Nanobody design against a Lutibacter T9SS type A sorting domain-containing protein

The target is a T9SS type A sorting domain-containing protein from Lutibacter sp., and the sequence used here may be a single domain of it. The site is mostly loop, with a few strand residues. All structures and binding effects described here are predicted by computation, and none is measured.

Target sequence: RNFDKNQNLPLGLKTAQDGLINIKIDSLANIDNNLKLYVKDSLTGETYSLKDNPFEMNLAAGDYNNRFSIVFQPRLKTPDEITLKEGFNVASSTSNQIVLNKTIDTQILGIYVYNTLGQVILVQTNNLEDRTITIPINATTGVYILRINTTNGLVSKKIFIE

The starting binder is a nanobody (VHH) of 115 residues: QVQLVESGGALVQPGGSLRLSCAASGFTLSNATIRWYRQAPGKEREWVAGMIWSDGETSYEDSVKGRFTISRDDARNTVYLQMNSLKPEDTAVYYCNVEKYYDYWGQGTQVTVSS

A model of the two together, with the target as the first chain:
């Protein structure tokens, strides 16, 4: 069964009194050991890793049914925290698929792949919304240039297709 | 076409007030999470306030609590940040962020608090 890293598991939290709350992982079952878990605070957009430490926060008494969730990826970084180039990495590149990960908070407008002669061999302008972007391709083994057009500028990456 | 446009930034004296607007077009703000950020020269962008549209839950950064109020106008598809008792340290470009299906950002509006 494939796991979806884009899942958002809502948490309902009710506190009778003002005070410190604590959220921690007691146990994991049927989950990849490499899986990273975070509490997301929707009001701030911040994510807090649960891998090594519990999440702690002082909250006023009340019901918090829409504020907190469990997510499996940290928040996207802003363009002033990292560069566009740092915000994209190629997770895999094979003759029939490139997988691109986005860690920067920017909108992708288009993805282009060029061969070493400068010819465009692929243009993708849809299915660009997710943090993990799958780029179907039909290319021979070799060096290619991946260009990513975003609302914050252009990025080029040299890639090797297996 | 999806767009967020901030407006209302101005030069104002300490102790004054401003109301910033963030108007959305191409999508509705219903069921979104709205956040205001600000960025002063030479500093990182910092979170200022947030609102969950569906239940109206809000939270504020400590330095603006009691002075800033986030609100909404459903009919105009617009979120506001009312800023009272402004201080020179509130000088920054203010950004609207909306999370619904994606994170959307406006272009920013400049607020300058100076005598």
């Amino acid at each position: 069964r494939n796991f979806d890293k884009n899942q958002n598991l809502p948490l309902g939290l009710k506190t009778a009194q003002d005070g410190l709350i604590n959220i921690k992982i007691d146990s994991l079952a049927n989950i990849d050991n490499n899986l990273k878990l975070y509490v997301k605070d929707s009001l701030t957009g911040e994510t807090y890793s649960l891998k090594d430490n519990p999440f702690e926060m002082n909250l006023a008494a009340g019901d918090y049914n829409n504020r907190f969730s469990i997510v499996f990826q940290p928040r996207l970084k802003t363009p002033d925290e990292i560069t566009l180039k740092e915000g994209f990495n190629v997770a895999s590149s094979t003759s029939n698929q490139i997988v691109l990960n986005k860690t920067i908070d920017t909108q992708i407008l288009g993805i282009y792949v060029y061969n070493t002669l400068g010819q465009v061999i692929l243009v993708q302008t849809n299915n660009l919304e997710d943090r993990t972007i799958t780029i179907p391709i039909n290319a021979t083994t070799g060096v290619y240039i991946l260009r990513i057009n975003t609302t914050n500028g252009l990025v080029s990456k040299k890639i090797f297709i297996e | 076409q999806v767009q967020l446009v901030e407006s209302g930034g101005a030069l104002v004296q300490p102790g004054g007030s401003l109301r910033l607007s963030c108007a959305a077009s191409g999508f509705t703000l219903s069921n979104a999470t709205i956040r205001w950020y600000r960025q002063a020269p030479g500093k990182e962008r910092e979170w200022v306030a947030g609102m969950i549209w569906s239940d109206g839950e809000t939270s504020y950064e400590d330095s603006v609590k009691g002075r800033f109020t986030i609100s909404r106008d459903d009919a105009r598809n617009t979120v506001y940040l009312q800023m009272n008792s402004l201080k020179p340290e509130d000088t920054a470009v203010y950004y609207c962020n909306v999370e619904k299906y994606y994170d959307y950002w406006g272009q920013g509006t400049q607020v300058t608090v100076s005598s």

Numbering is sequential along each chain and follows no antibody scheme. One part of the site is the target's stretch from Lys40 to Gly45, where Ser42, Leu43 and Thr44 form a loop. Binder Thr33 and Arg35 in CDR1 lie against this stretch, Glu99 in CDR3 pairs with Lys40, and framework residues Tyr37 and Trp47 hydrogen-bond to the loop's backbone. CDR2 covers Leu43 and reaches target Tyr64, Asn66 and Arg67. The rest of the site is acidic: target Asp80 meets binder Gln39 and Arg45, Asp105 meets binder Asp103 and Trp105, and Glu129 meets binder Tyr102.

The starting design is the first lead. Each variant makes a single edit to the current lead and is compared with it.

With p.Ile52Asn, in CDR2, the predicted effect is strongly negative. Binder Ile52 packs against target Leu43, Asn66 and Arg67, whereas the variant has no reliable pose from which to read contacts. Asparagine is similar in size but polar, so the likely cost is the loss of a hydrophobic partner for Leu43. Ile52 stays.

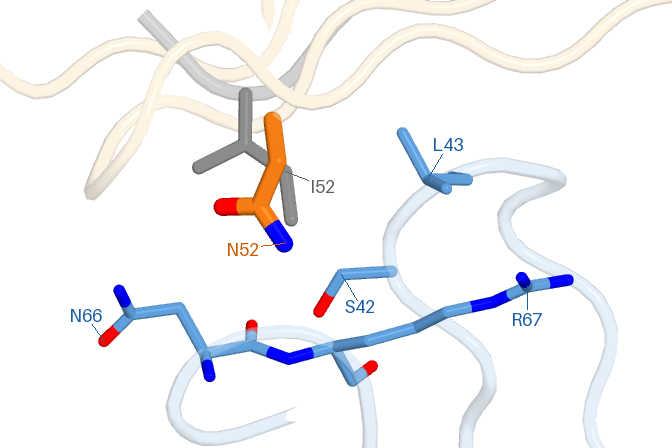
The p.Ile52Asn variant is laid onto the earlier design's pose near target Ser42, Leu43, Asn66 and Arg67, with the old side chain gray, the new one orange and target residues blue. In every panel, a dashed line is a polar contact in that particular model; a bond that most other predictions lack is treated as absent in the text.

The edit p.Gly50Arg, also in CDR2, lowers predicted affinity. Binder Gly50 only grazes target Leu43, and with arginine there the complex cannot be modelled with confidence. A faint contact need not mean spare room: glycine may be what lets the target loop come so close, and a long charged side chain would be in its way. The edit is dropped.

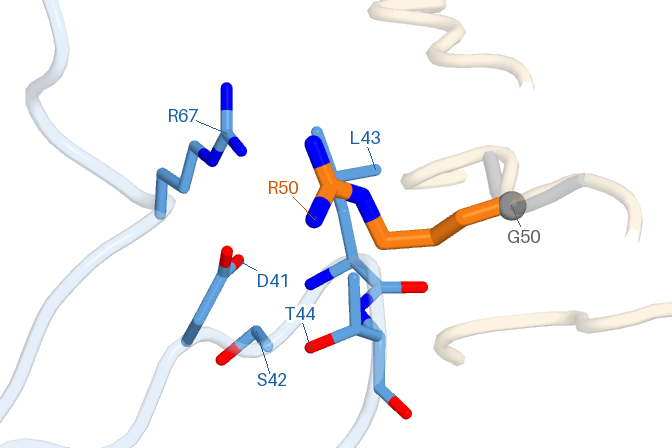
The p.Gly50Arg variant is overlaid on the earlier pose, with target Asp41, Ser42, Leu43, Thr44 and Arg67.

The modelled interface improves with p.Ser59Leu. Serine at this CDR2 position makes only glancing contact with target Leu43 and Arg67, while leucine packs against Leu43. Elsewhere, binder Tyr102 gains a contact with target Asp130. The simplest reading is that a larger, nonpolar side chain covers more of the target's hydrophobic leucine. This variant becomes the current lead.

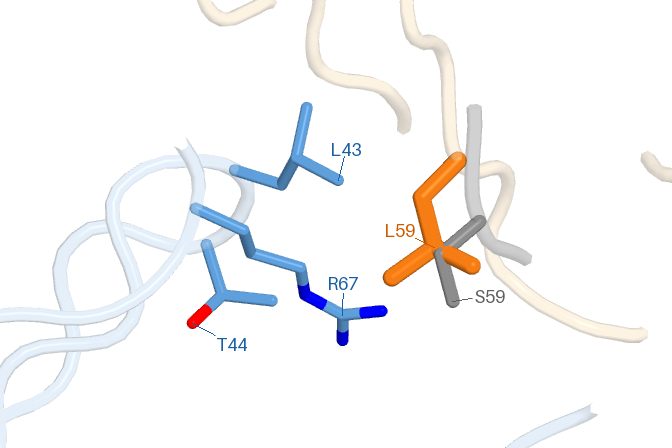
The p.Ser59Leu edit is shown with target Leu43, Thr44 and Arg67.

Predicted affinity decreases with p.Asp55Tyr. Binder Asp55 in CDR2 hydrogen-bonds to target Asn66, and tyrosine merely rests against it. Binder Thr33 also loses its contact with target Ser42, and both Ile52 and Glu57 lose theirs with Arg67. These wider losses suggest that the bulky ring disturbs how the surrounding loops sit on the target. The lead keeps Asp55.

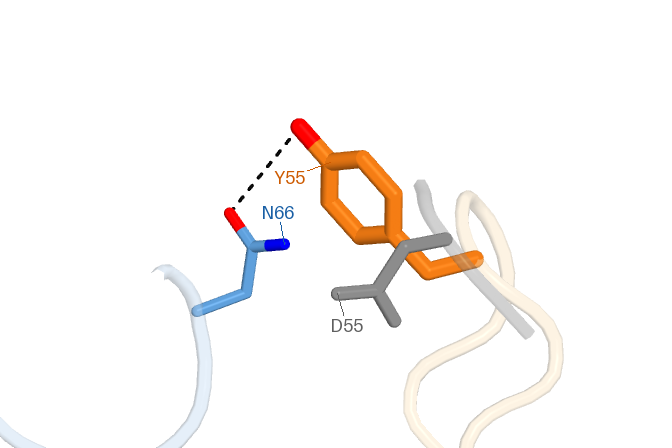
The p.Asp55Tyr edit appears beside target Asn66.

For p.Asp103Asn, in CDR3, the predicted effect is positive. Binder Asp103 places a negative charge close to target Asp105. Asparagine has nearly the same shape without the charge, and it hardly contacts Asp105. With no new bond to account for it, the gain probably comes from relieving repulsion. The current lead now carries Leu59 and Asn103.

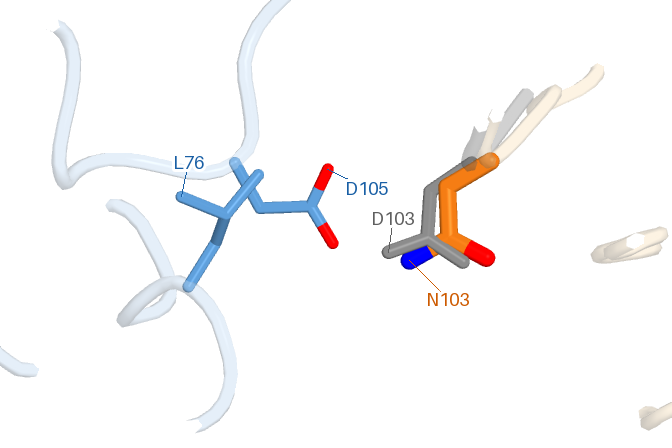
The p.Asp103Asn edit is drawn with target Leu76 and Asp105.

The edit p.Asp55Asn leaves predicted affinity about the same. In the lead, binder Asp55 both hydrogen-bonds to and packs against target Asn66, whereas asparagine only brushes it. Contacts from binder Arg35 to target Leu43 and from Glu57 to Arg67 also disappear. The hydrogen bond therefore seems dispensable, which makes bulk the likelier problem with tyrosine here. The lead is unchanged.

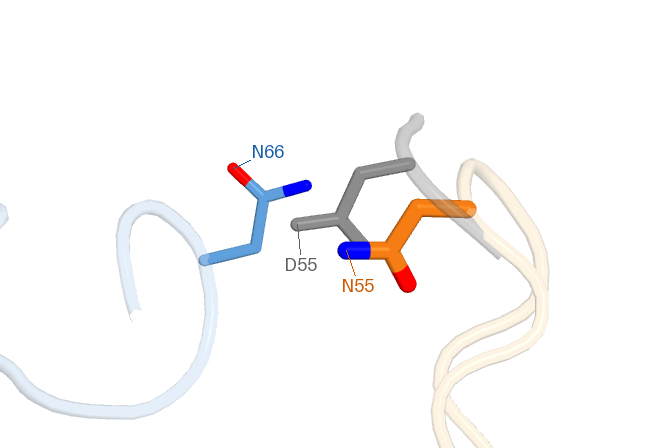
The p.Asp55Asn edit is shown next to target Asn66.

With p.Tyr101Lys, the predicted effect is neutral. Neither side chain at this CDR3 position keeps a steady contact with the target. A positive charge might seem suited to the acidic part of the site, but this lysine finds no partner in the model. Tyr101 is retained.

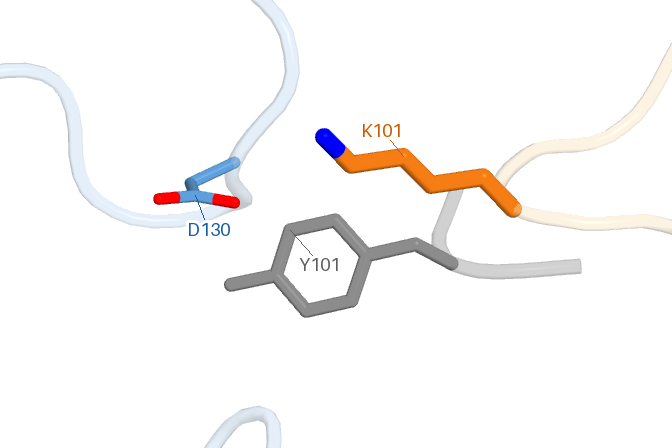
The p.Tyr101Lys edit is pictured with target Asp130.

The modelled interface deteriorates sharply with p.Gly50Leu. The light touch between binder Gly50 and target Leu43 gives way to a complex with no dependable pose. Since a charged and a hydrophobic replacement both fare badly, the probable constraint is space, even with a target leucine next door. Gly50 stays.

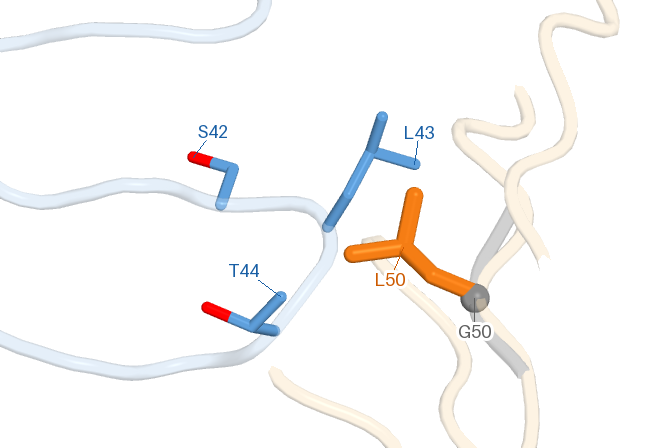
The p.Gly50Leu variant is laid onto the earlier pose, with target Ser42, Leu43 and Thr44.

Predicted affinity is essentially unchanged by p.Thr58Met. Threonine and methionine at this CDR2 position both just skim target Leu43. The longer side chain adds no packing, perhaps because it points away from the leucine that neighbouring binder Leu59 reaches. The edit is not carried forward.

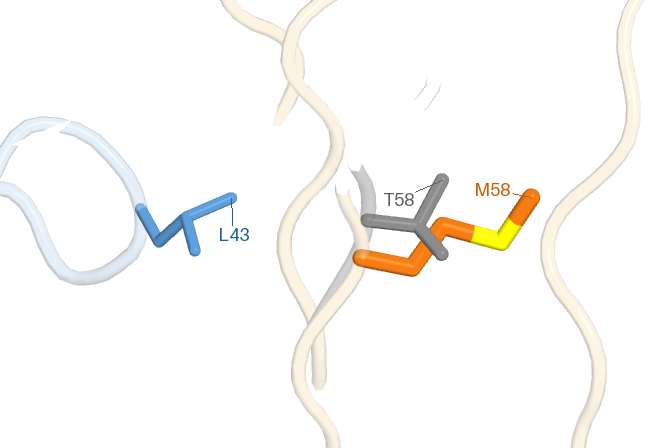
The p.Thr58Met edit is shown near target Leu43.

With p.Leu59Val, predicted affinity is lower. Both binder side chains pack against target Leu43, so the contacts alone do not explain the difference. Valine is shorter and branches closer to the backbone, and it may cover Leu43 less fully. Taken with the result for serine, this suggests that reach matters as well as hydrophobicity. The lead keeps Leu59.

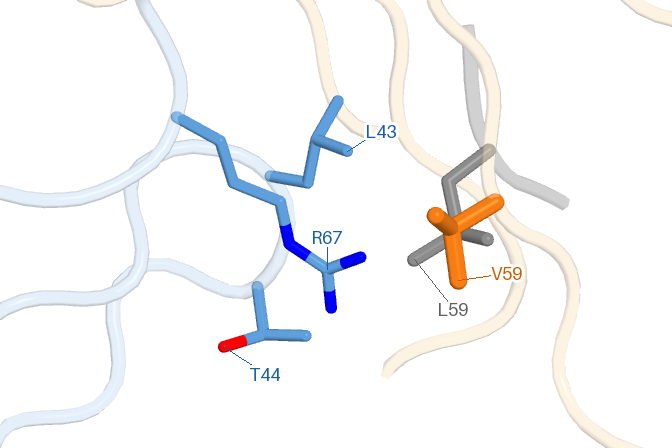
The p.Leu59Val edit is drawn with target Leu43, Thr44 and Arg67.

The edit p.Arg35Lys, in CDR1, makes no appreciable difference to the modelled interface. Binder Arg35 packs along target Leu43, Thr44 and Gly45 and hydrogen-bonds to the backbone of Ser42, but its charge lies close to that of Lys40. Lysine keeps the packing while losing both the hydrogen bond and the close approach of like charges. The loss and the relief may cancel, or both may be minor. Arg35 remains.

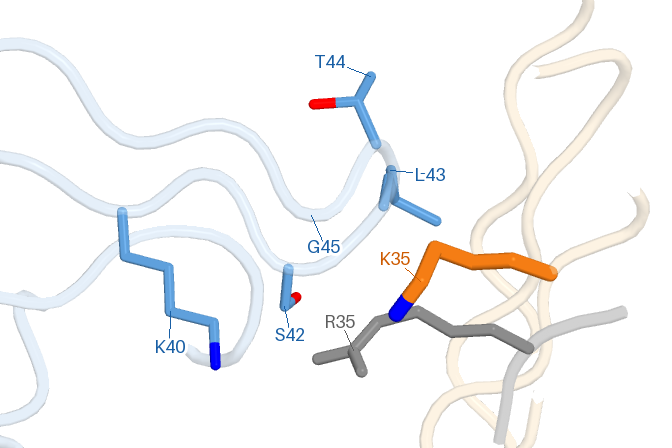
The p.Arg35Lys edit appears with target Lys40, Ser42, Leu43, Thr44 and Gly45.

For p.Tyr102His, predicted affinity holds about level. Binder Tyr102 in CDR3 lies against target Glu129 and Asp130, and the smaller histidine ring reaches only Glu129. The Asp130 contact thus appears to contribute little, which supports crediting the earlier gain from Leu59 to its packing on Leu43. The lead keeps Tyr102.

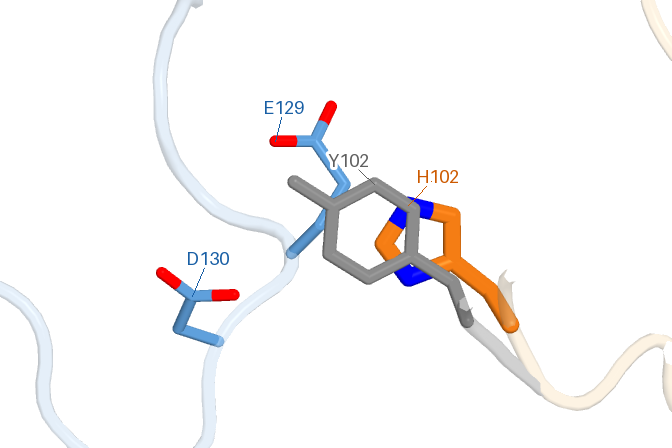
The p.Tyr102His edit is shown with target Glu129 and Asp130.

The predicted effect of p.Glu99Lys is negative. Binder Glu99 in CDR3 forms a salt bridge with target Lys40, and lysine in its place scarcely touches that residue. A new contact between binder Asn103 and target Asp105 does not make up for it. The reversal removes an attraction and adds a positive charge near Lys40, and either could explain the decline. Glu99 stays.

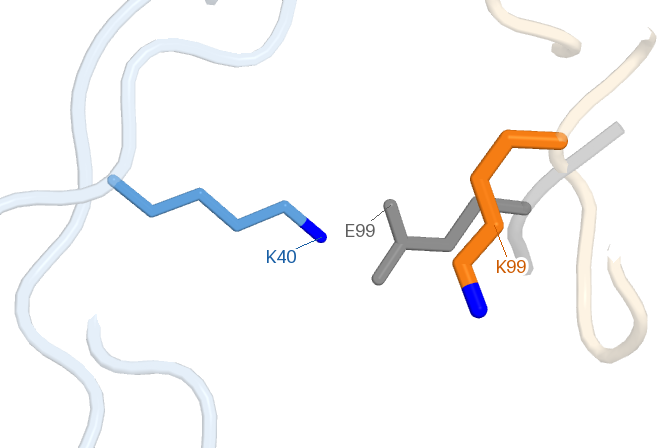
The p.Glu99Lys edit is pictured beside target Lys40.

Predicted affinity decreases steeply with p.Ile52Pro. Binder Ile52 lies against target Leu43, Asn66 and Arg67, while the proline variant cannot be placed with confidence. Proline is nonpolar, but its ring has little reach and constrains the backbone, so it may both leave Leu43 uncovered and distort CDR2. The edit is discarded.

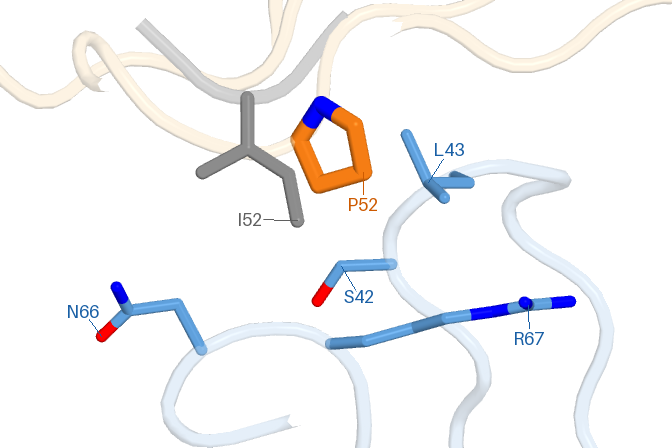
The p.Ile52Pro variant is overlaid on the earlier pose, with target Ser42, Leu43, Asn66 and Arg67.

With p.Ile52Leu, predicted affinity is much the same. Leucine keeps the packing against target Leu43, Asn66 and Arg67 and extends it to Ser42. Binder Ser54 now touches and hydrogen-bonds to Asn66, while Asp55 loses its hydrogen bond there, Thr33 loses contact with Ser42, and Arg35 with Leu43. Set beside asparagine and proline, this suggests that position 52 needs a sizeable aliphatic side chain but accepts either branching pattern. The lead retains Ile52.

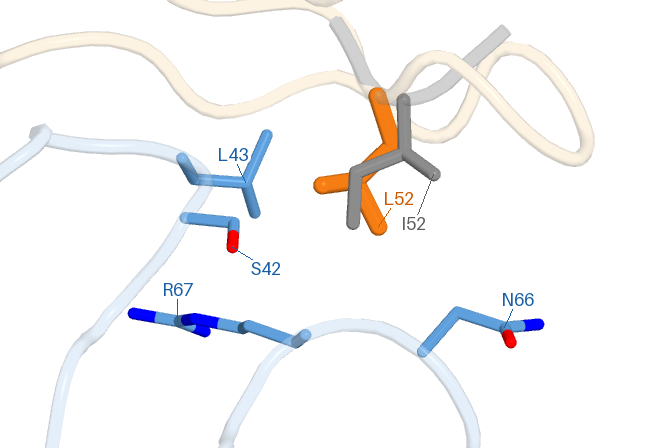
The p.Ile52Leu edit is shown among target Ser42, Leu43, Asn66 and Arg67.

The edit p.Glu57Arg, in CDR2, has a large negative predicted effect. Binder Glu57 packs against target Leu43 and Arg67; its salt bridge to Arg67 in the starting model is not seen in the current lead. Arginine gives up this packing and hydrogen-bonds to the backbone of target Asp63 instead. Binder Thr33 also loses Ser42, and Arg35 loses Leu43 and Gly45. Repulsion from Arg67 plausibly turns the new side chain away and loosens the hold on the target loop. Glu57 stays.

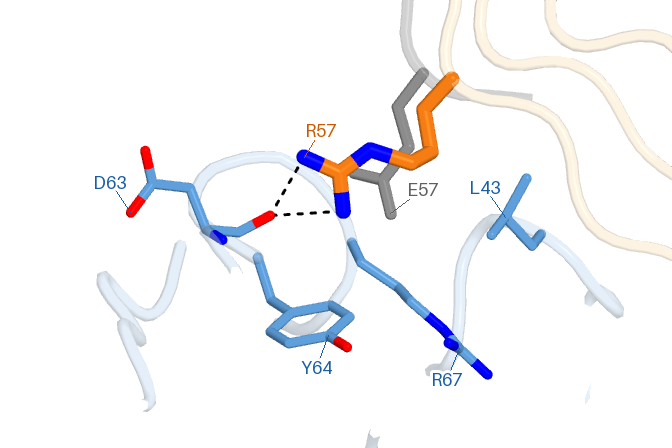
The p.Glu57Arg edit is drawn with target Leu43, Asp63, Tyr64 and Arg67.

The modelled interface neither improves nor deteriorates noticeably with p.Asn103Gln. Binder Asn103 only grazes target Asp105, and the longer glutamine packs against it. Both are neutral amides, so closer contact without a change of charge seems to bring little here. The lead keeps Asn103.

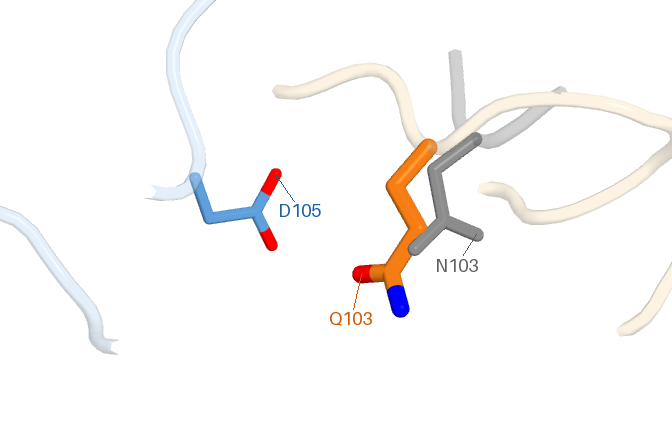
The p.Asn103Gln edit appears next to target Asp105.

Predicted affinity increases with p.Asn103Arg. Where the binder's asparagine hardly reaches target Asp105, arginine forms a salt bridge with it, although binder Arg35 loses its contact with Leu43. The series at position 103 points to charge as the cause: the acid fares worst, the amides are intermediate and arginine does best. This variant becomes the lead.

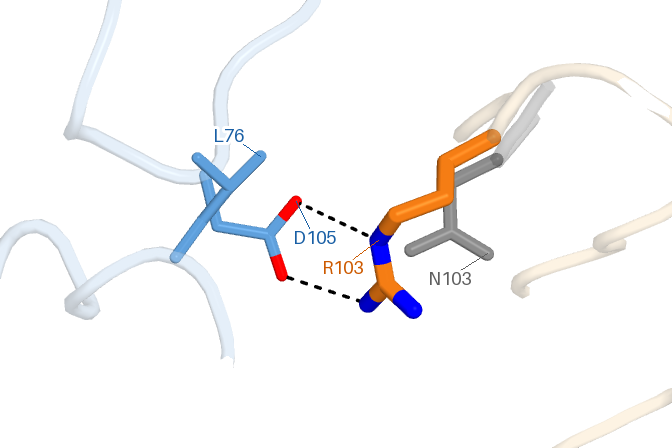
The p.Asn103Arg edit is shown with target Leu76 and Asp105.

The best design overall is p.Ser59Leu + p.Asp103Arg relative to the start. Its predicted affinity is much higher than that of the starting design, though confidence in the modelled interface is only moderate.

Final sequence: QVQLVESGGALVQPGGSLRLSCAASGFTLSNATIRWYRQAPGKEREWVAGMIWSDGETLYEDSVKGRFTISRDDARNTVYLQMNSLKPEDTAVYYCNVEKYYRYWGQGTQVTVSS

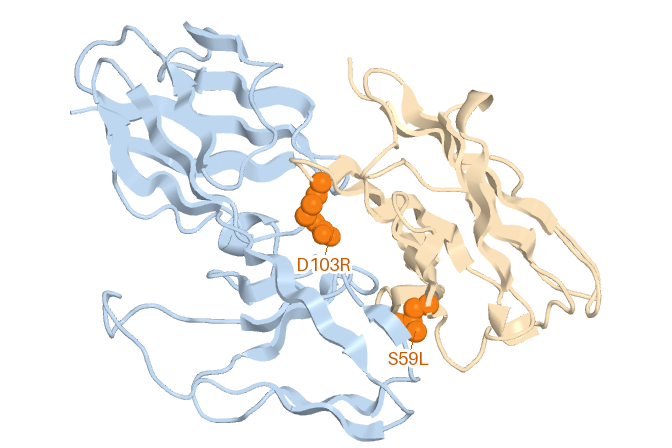
The whole final complex is shown with the target pale blue, the binder pale orange and the side chains that differ from the start as orange spheres.

The predictions favor a binder that fits closely around target Leu43. That means isoleucine or leucine at binder position 52, leucine in preference to serine or valine at 59, and glycine at 50, where neither larger side chain is accommodated. They also favor complementary charges: arginine at 103 facing target Asp105, glutamate at 99 facing Lys40, and glutamate at 57 beside Arg67.

Binder Tyr37 and Trp47 hold the backbone of the target loop, Gln39 and Arg45 bond to Asp80, and Trp105 bonds to Asp105 in both the starting and final models, but no variant tests their importance. Positions 35, 58, 101 and 102 tolerate the replacements tried without gaining from them, and position 55 accepts aspartate or asparagine. The predictions argue against bulk at 50 and 55, asparagine or proline at 52, a positive charge at 57 or 99, and a negative charge at 103.